Substitutions in a minibinder against a DUF309 domain protein

The starting design was a helical minibinder of 85 residues that sat against its target, a DUF309 domain-containing protein from Planctomycetota, mainly through its third helix. All structures and effects on binding described here came from computational prediction, not from laboratory measurement.

Target sequence: MTLSRLLPQRPFPPYAFLPGRDPHPTRDPRGHSAGIEDDSTPQELTDIEDWSTTPEYLFGIDLYNHGYLWEAHEAWEALWHLAKPDPLRADFLQGLIQCTAATLKVRMGQPQGLEALARMGTERLERVAQQSGGVYMRLSVQAFLEAFRAFAASQPKDTETRPMILLDD

Starting binder: MTDEEIVEYLEELLEEFKEAVKIKDEKEYAKALLKIEEKLDELKEEYGVENFSDKQRKIFYYLQDNLGMVDAEDLLEEVEERERR

A model of the two together, with the target as the first chain:
């Protein structure tokens, strides 16, 4: 089964940043995003009619599914700052951000960080599943959070067994 | 502080961070991380990152990157808001 890209025209950065190993993407002159001007912002909240189609959401999923975990959490944080006035949407994005950060802690060799972030992230996603009836921003939220809890509980040594994010439709 | 004393301080903060991630209570977890962030901010304000040695800067940024994976200020605000409901 091949994992299709949601934004296939948008290239991945040349490496997935791991703190302590790689040059920081923007702070380091050698970073994969050094010198990239942030002159784009997501549309204002009043202009976003379907959050599940935003480039930040879709590219963050491509990044997460392909192992660019730092970059995925960064993409979703940009969107999450705009989402804060809507508690359900904020919980959803922060839940994904925290699950992704938890997964990155596996690569950093920090199992206690994995445990803490997975708990907080899946608790947020659980609130979303309860309030949304199960599907939110085209994700089957309950199924994902259950798979993520199983991943975190398995005490993984790498990220290969993490659940992928697959959107409905 | 001397260059060596700054390195030792940063290493102590990294150990403080490792202990903080063991905290189970979300509110106390967030408070512990904010305290470390505050100490890093104070160190940055007093000395300036451009004046750090390569070793000092490496530890400082590693800790800052670890803390940046958790938005502790927003987390604490969120938890306190839920408690008021």
């Amino acid at each position: 089964m091949t994992l299709s890209r949601l934004l296939p025209q948008r290239p991945f950065p040349p490496y997935a940043f791991l703190p302590g190993r790689d040059p920081h993407p923007t702070r380091d002159p050698r970073g994969h995003s050094a010198g990239i001007e942030d002159d784009s912002t997501p549309q204002e909240l009043t202009d976003i009619e379907d959050w599940s189609t935003t480039p930040e959401y879709l590219f963050g999923i491509d990044l997460y599914n392909h192992g660019y975990l730092w970059e995925a959490h960064e993409a979703w944080e940009a969107l999450w700052h705009l989402a804060k006035p809507d508690p359900l949407r904020a919980d959803f994005l922060q839940g994904l951000i925290q699950c992704t950060a938890a997964t990155l802690k596996v690569r950093m060799g920090q199992p206690q960080g994995l445990e803490a972030l997975a708990r907080m992230g899946t608790e947020r996603l659980e609130r979303v599943a309860q309030q949304s009836g199960g599907v939110y921003m085209r994700l089957s939220v309950q199924a994902f959070l259950e798979a993520f809890r199983a991943f975190a509980a398995s005490q993984p040594k790498d990220t290969e067994t993490r659940p992928m994010i697959l959107l409905d439709d | 502080m001397t260059d060596e004393e700054i390195v030792e301080y940063l290493e102590e903060l990294l150990e403080e961070f490792k202990e903080a991630v063991k905290i189970k209570d979300e509110k106390e977890y967030a408070k512990a991380l904010l305290k470390i962030e505050e100490k890093l901010d104070e160190l940055k304000e007093e000395y300036g990152v451009e004046n750090f040695s390569d070793k000092q800067r490496k530890i400082f940024y590693y800790l800052q990157d670890n803390l940046g994976m958790v938005d502790a200020e927003d987390l604490l605000e969120e938890v306190e808001e839920r408690e008021r409901r």

On that helix, binder M69 lay among target W70, A101, L104, K105 and M108, while binder N66 hydrogen-bonded to target K105 and Q110.

The first variant changed the binder from V to E at position 21 and G to H at position 68. The valine had grazed target Q112, G113 and A116, and the glycine target H73 and E77. It ranked better and became the incumbent, the design on which further substitutions were made. The binder shifted, and its glutamate hydrogen-bonded to the backbone of target Q112 and G113, which a valine side chain cannot do. That may have helped, though the histidine's share was not separated.

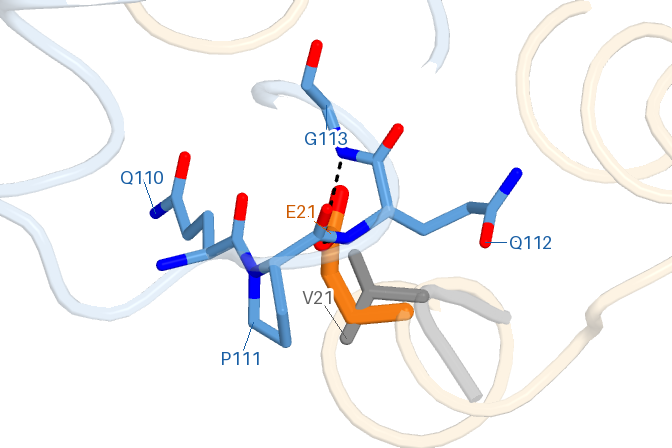
V to E at position 21 near target Q110 to G113, with the old side chain overlaid in gray, the new one orange and target residues blue. Throughout, dashed lines are the polar contacts of just the one model drawn; a bond that most other predictions lack is treated as absent in the text.

Next came E to S at position 26 and N to D at position 66. The glutamate had paired with target R119, and the asparagine with target K105 and Q110. The ranking hardly moved, so the incumbent stayed. Serine still hydrogen-bonded to R119, while aspartate lost the asparagine's bonds, a loss perhaps offset by new contacts on binder helix 4.

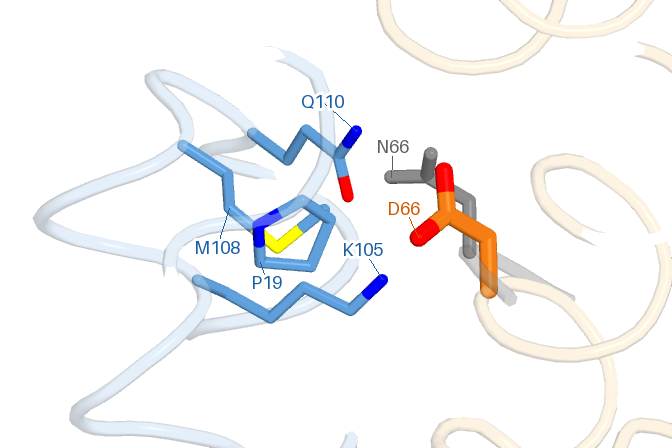
N to D at position 66, beside target K105, M108 and Q110.

Y to M at position 61 and N to F at position 66 replaced a ring lying against target R27 and that same asparagine. This variant ranked far worse. The pose moved, methionine scarcely reached R27, and phenylalanine met target K105 without hydrogen bonding. Either loss could have mattered.

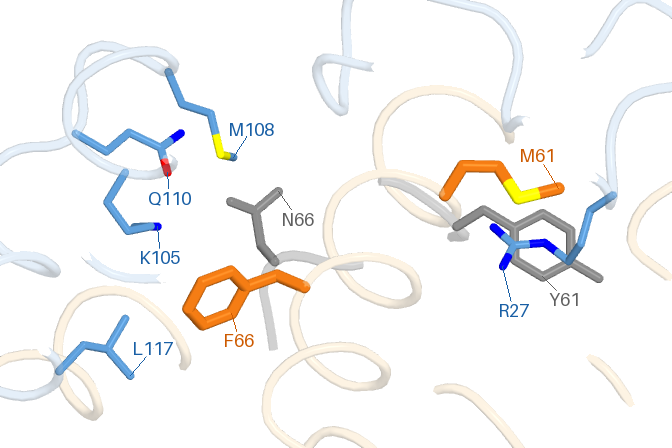
N to F at position 66 and Y to M at position 61, with target R27, K105 and Q110.

M to Y at position 69 came with V to E at position 70. The methionine had filled the pocket by target W70, and the valine had brushed target K105 and L117. A much weaker binder was predicted. Tyrosine hydrogen-bonded to W70 but lost target K105 and M108, while glutamate paired with K105. Polar groups may have fitted this largely nonpolar patch poorly.

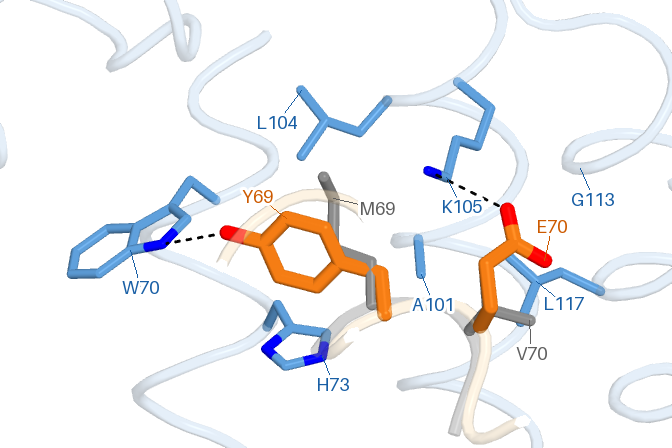
M to Y at position 69 and V to E at position 70, among target W70, H73, L104 and K105.

M to V at position 69 altered the same pocket residue, and R to Y at position 82 replaced an arginine bridged to target E123. The pair ranked level with the incumbent. Valine kept the pocket contacts, suggesting that a smaller aliphatic group sufficed, and tyrosine found no stable partner.

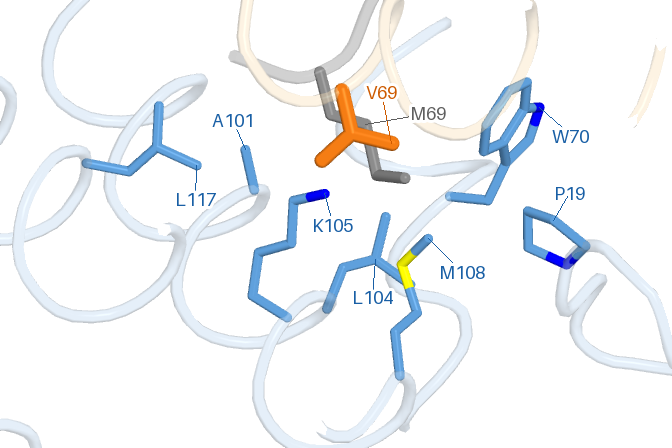
M to V at position 69, among target W70, A101, L104 and M108.

On helix 4, D to T at position 74 and E to L at position 78 replaced acids paired with target R124 and R119, respectively. Predicted binding was essentially unchanged. Both salt bridges went, but leucine settled against target M120, possibly in compensation.

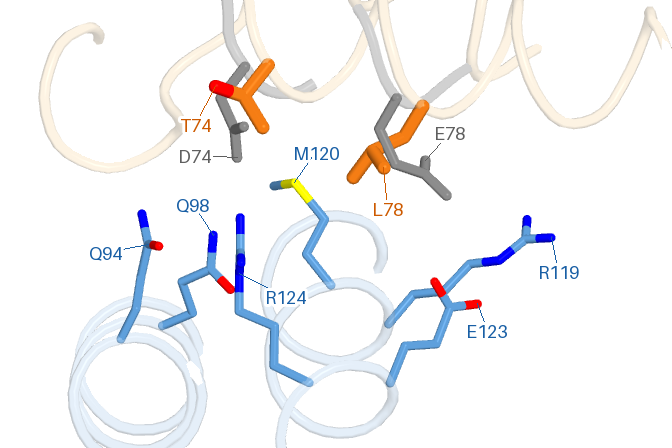
D to T at position 74 and E to L at position 78, facing target R119, M120 and R124.

F to I at position 17 and N to W at position 66 changed two neighbours of target Q110. The variant ranked about the same. Isoleucine lost steady contact, but tryptophan kept a hydrogen bond to Q110 and a backbone-mediated one with target K105, which may explain why its bulk was tolerated.

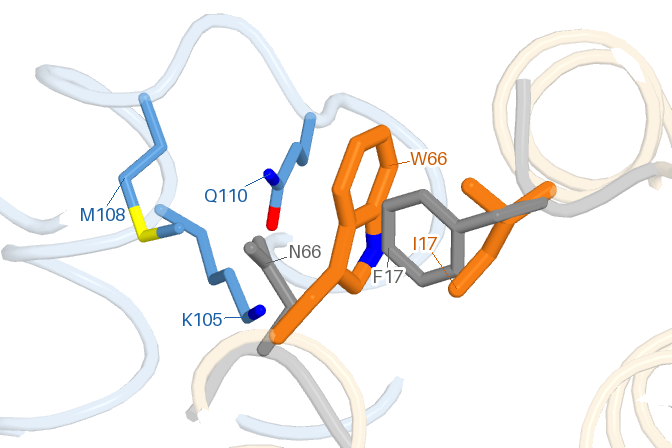
N to W at position 66 and F to I at position 17, near target K105, M108 and Q110.

D to I at position 65 was combined with E to F at position 78. The aspartate had touched target P19 and W70 and paired with target R27, and the glutamate had paired with target R119. This variant was expected to be a stronger binder and became the incumbent. Isoleucine nestled among target F17, P19, H24 and W70, while phenylalanine lay across target R119, M120 and E123. Covering rings and the carbon stems of charged residues apparently outweighed the salt bridges, although neither substitution was tested alone.

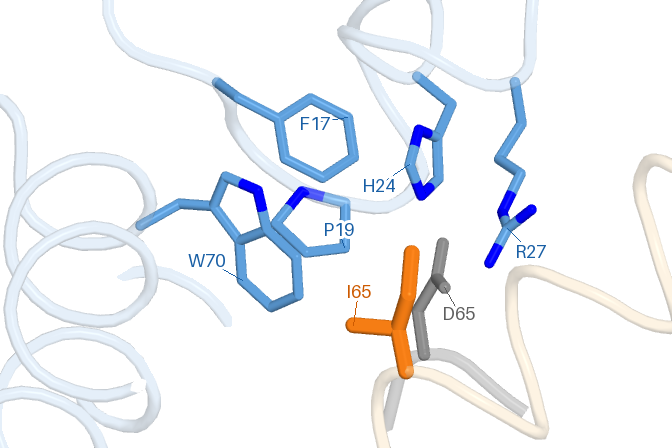
D to I at position 65, among target F17, P19, H24, R27 and W70.

F to E at position 17 and E to S at position 21 replaced helix 1 residues resting on target Q110. The ranking fell steeply. The new glutamate only skimmed target K105, serine met target Q112, and binder Y29 lost its hold on target Q112 and G113. A looser grip on this stretch was a plausible cause.

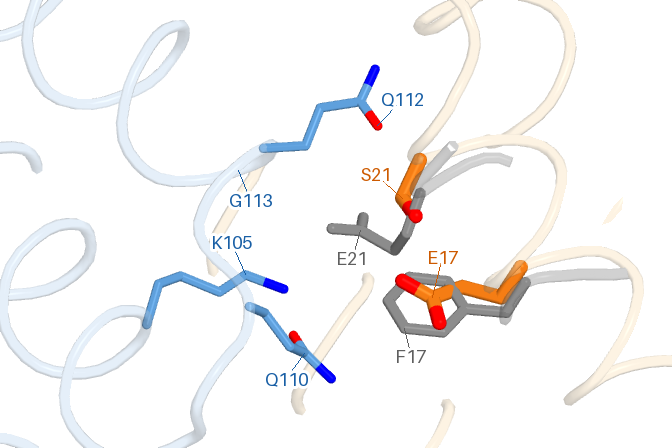
E to S at position 21 and F to E at position 17, near target K105, Q110 and Q112.

N to Q at position 66 lengthened the partner of target K105 and Q110, while R to Y at position 82 removed a positive charge near target R119. The result ranked far worse. Glutamine kept the hydrogen bonds and tyrosine reached target R127, but the binder shifted, losing its helix 1 contacts with Q110. The tyrosine had been tolerated earlier, as had a bulkier residue at 66, so the local contacts offered no simple explanation.

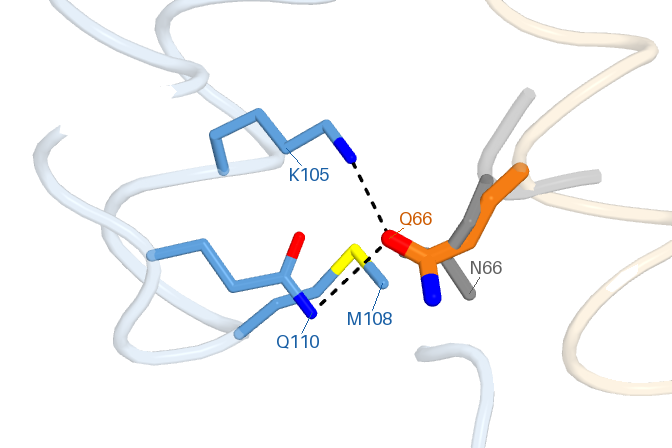
N to Q at position 66, beside target K105, M108 and Q110.

E to P at position 21 and Y to E at position 62 changed a contact with target Q110 and a ring covering target P19 and G20. Expected binding was much weaker. In a shifted pose, proline met target G113 and the new glutamate left the P19 loop. Losing the ring, or putting proline in a helix, could have been responsible.

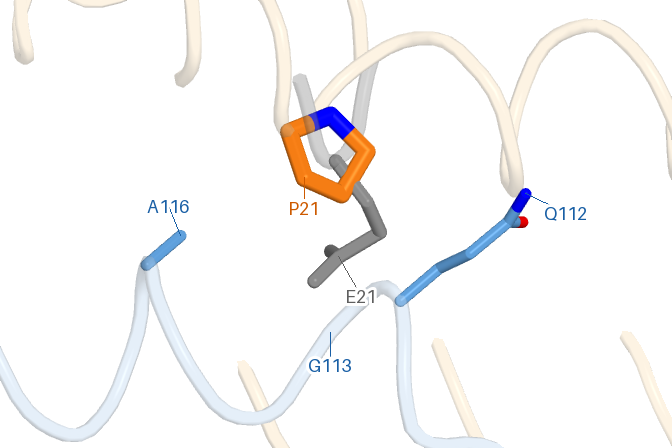
E to P at position 21, overlaid near target Q112, G113 and A116.

M to L at position 69 and D to E at position 74 exchanged the pocket residue and an acid bonded to target Q98 and R124. The ranking held steady. Both replacements kept their predecessors' partners, consistent with their similar chemistry.

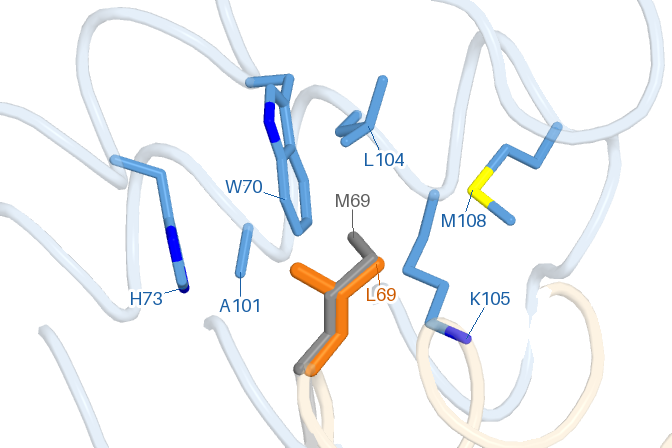
M to L at position 69, among target W70, H73, L104 and M108.

Y to V at position 62 and F to Y at position 78 altered the rings over target P19 and M120, respectively. This variant ranked worse. The new tyrosine preserved the packing and added a hydrogen bond to target E123, whereas valine hardly reached target G20, making position 62 the likelier cause.

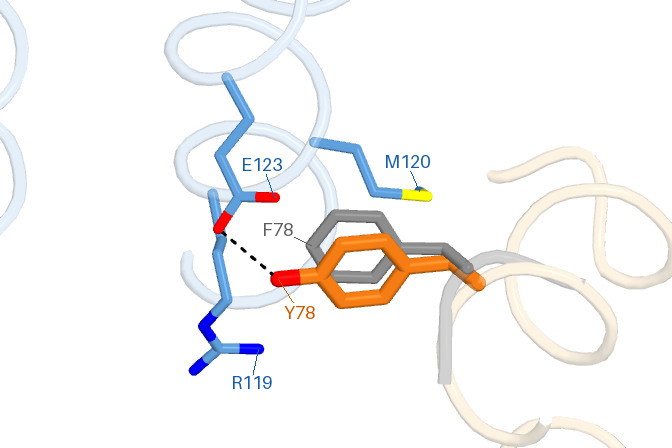
F to Y at position 78, against target R119, M120 and E123.

I to Y at position 23 changed a loop residue with a backbone hydrogen bond to target Q112, and M to D at position 69 changed the pocket's occupant. The prediction was a weaker binder. The backbone bond survived, but aspartate, despite bonding to target H73, gave up most of the pocket. A short, charged side chain probably suited it poorly.

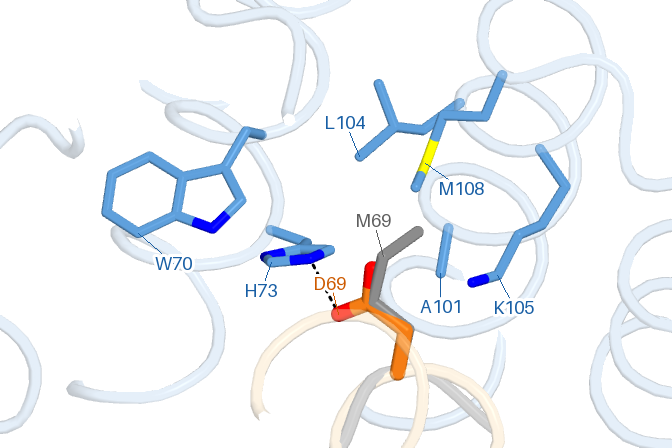
M to D at position 69, among target W70, H73, A101 and M108.

E to D at position 21 shortened a neighbour of target Q110, and V to L at position 70 enlarged a residue in only glancing contact. Neither gain nor loss was evident in the ranking. Aspartate bonded to the backbone of target G113 and leucine reached target G113 and L117, so added contacts alone seemed insufficient.

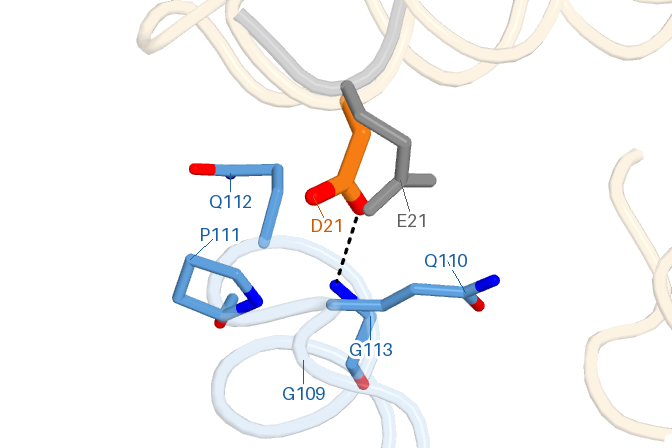
E to D at position 21, beside target Q110, Q112 and G113.

I to V at position 23 and F to M at position 78 replaced the loop residue bonded to target Q112 and the ring spanning target R119, M120 and E123. The variant ranked alongside the incumbent. The backbone bond persisted, and methionine still covered M120, perhaps the most useful part of that patch.

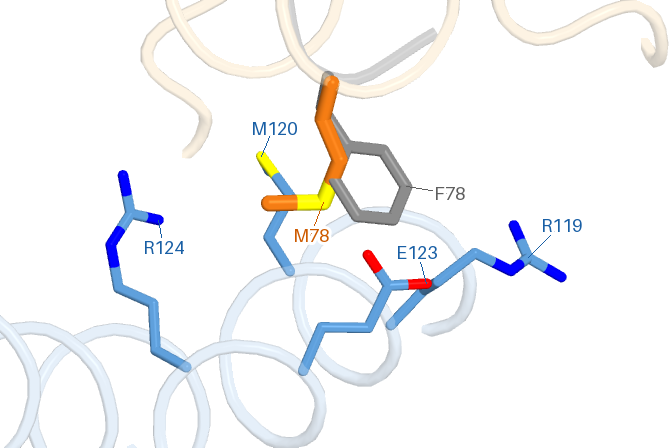
F to M at position 78, facing target R119, M120 and E123.

E to H at position 21 and D to Y at position 74 replaced the acid touching target Q110 and the one bonded to target Q98 and R124. This variant ranked far worse. It could not be placed reliably on the target, so no contacts were available to explain why.

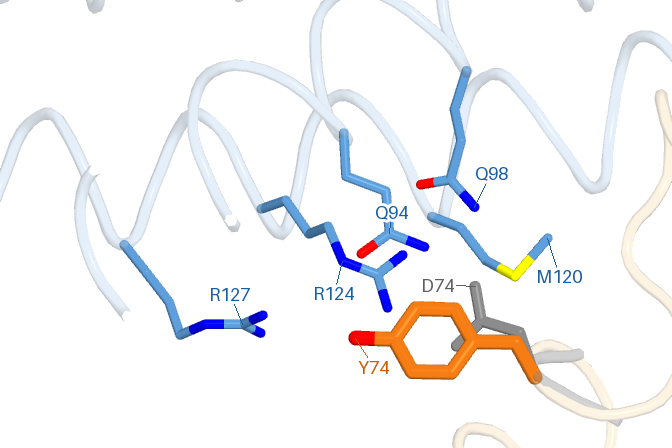
D to Y at position 74, laid onto the incumbent's pose near target Q98, M120 and R124.

The best design overall was therefore the eighth variant, carrying V to E at position 21, D to I at position 65, G to H at position 68 and E to F at position 78. It ranked far better than the start, with a confidently predicted interface.

Final binder: MTDEEIVEYLEELLEEFKEAEKIKDEKEYAKALLKIEEKLDELKEEYGVENFSDKQRKIFYYLQINLHMVDAEDLLEFVEERERR

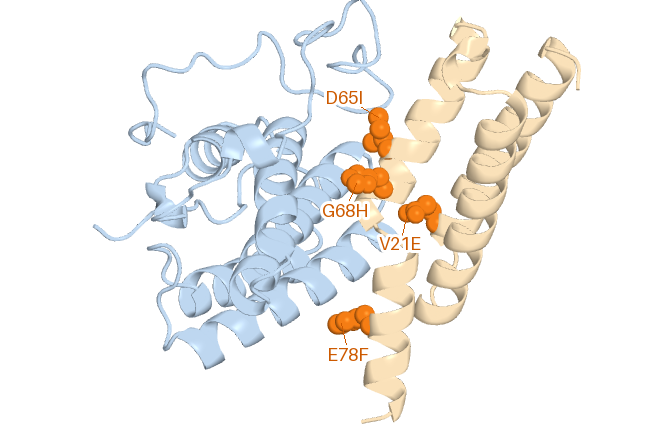
The final complex, with the target pale blue, the binder pale orange and the substituted side chains as orange spheres.

The predictions favored a nonpolar core on binder helix 3, with tyrosine at 62 over target P19, isoleucine at 65, and methionine, leucine or valine at 69. On helix 4, they favored phenylalanine or methionine at 78 over target M120. Around these sat polar binder residues: an acid at 21 by target Q110, asparagine at 66 bonded to target K105 and Q110, histidine at 68 bonded to target E77, and an acid at 74 facing target R124, though threonine had also been tolerated there.

Because substitutions came in pairs, the warnings remained inferences. The predictions disfavored variants with tyrosine or aspartate at 69, phenylalanine or glutamine at 66, serine, proline or histidine at 21, or tyrosine at 74, as well as those lacking the aromatic ring at 61 or 62.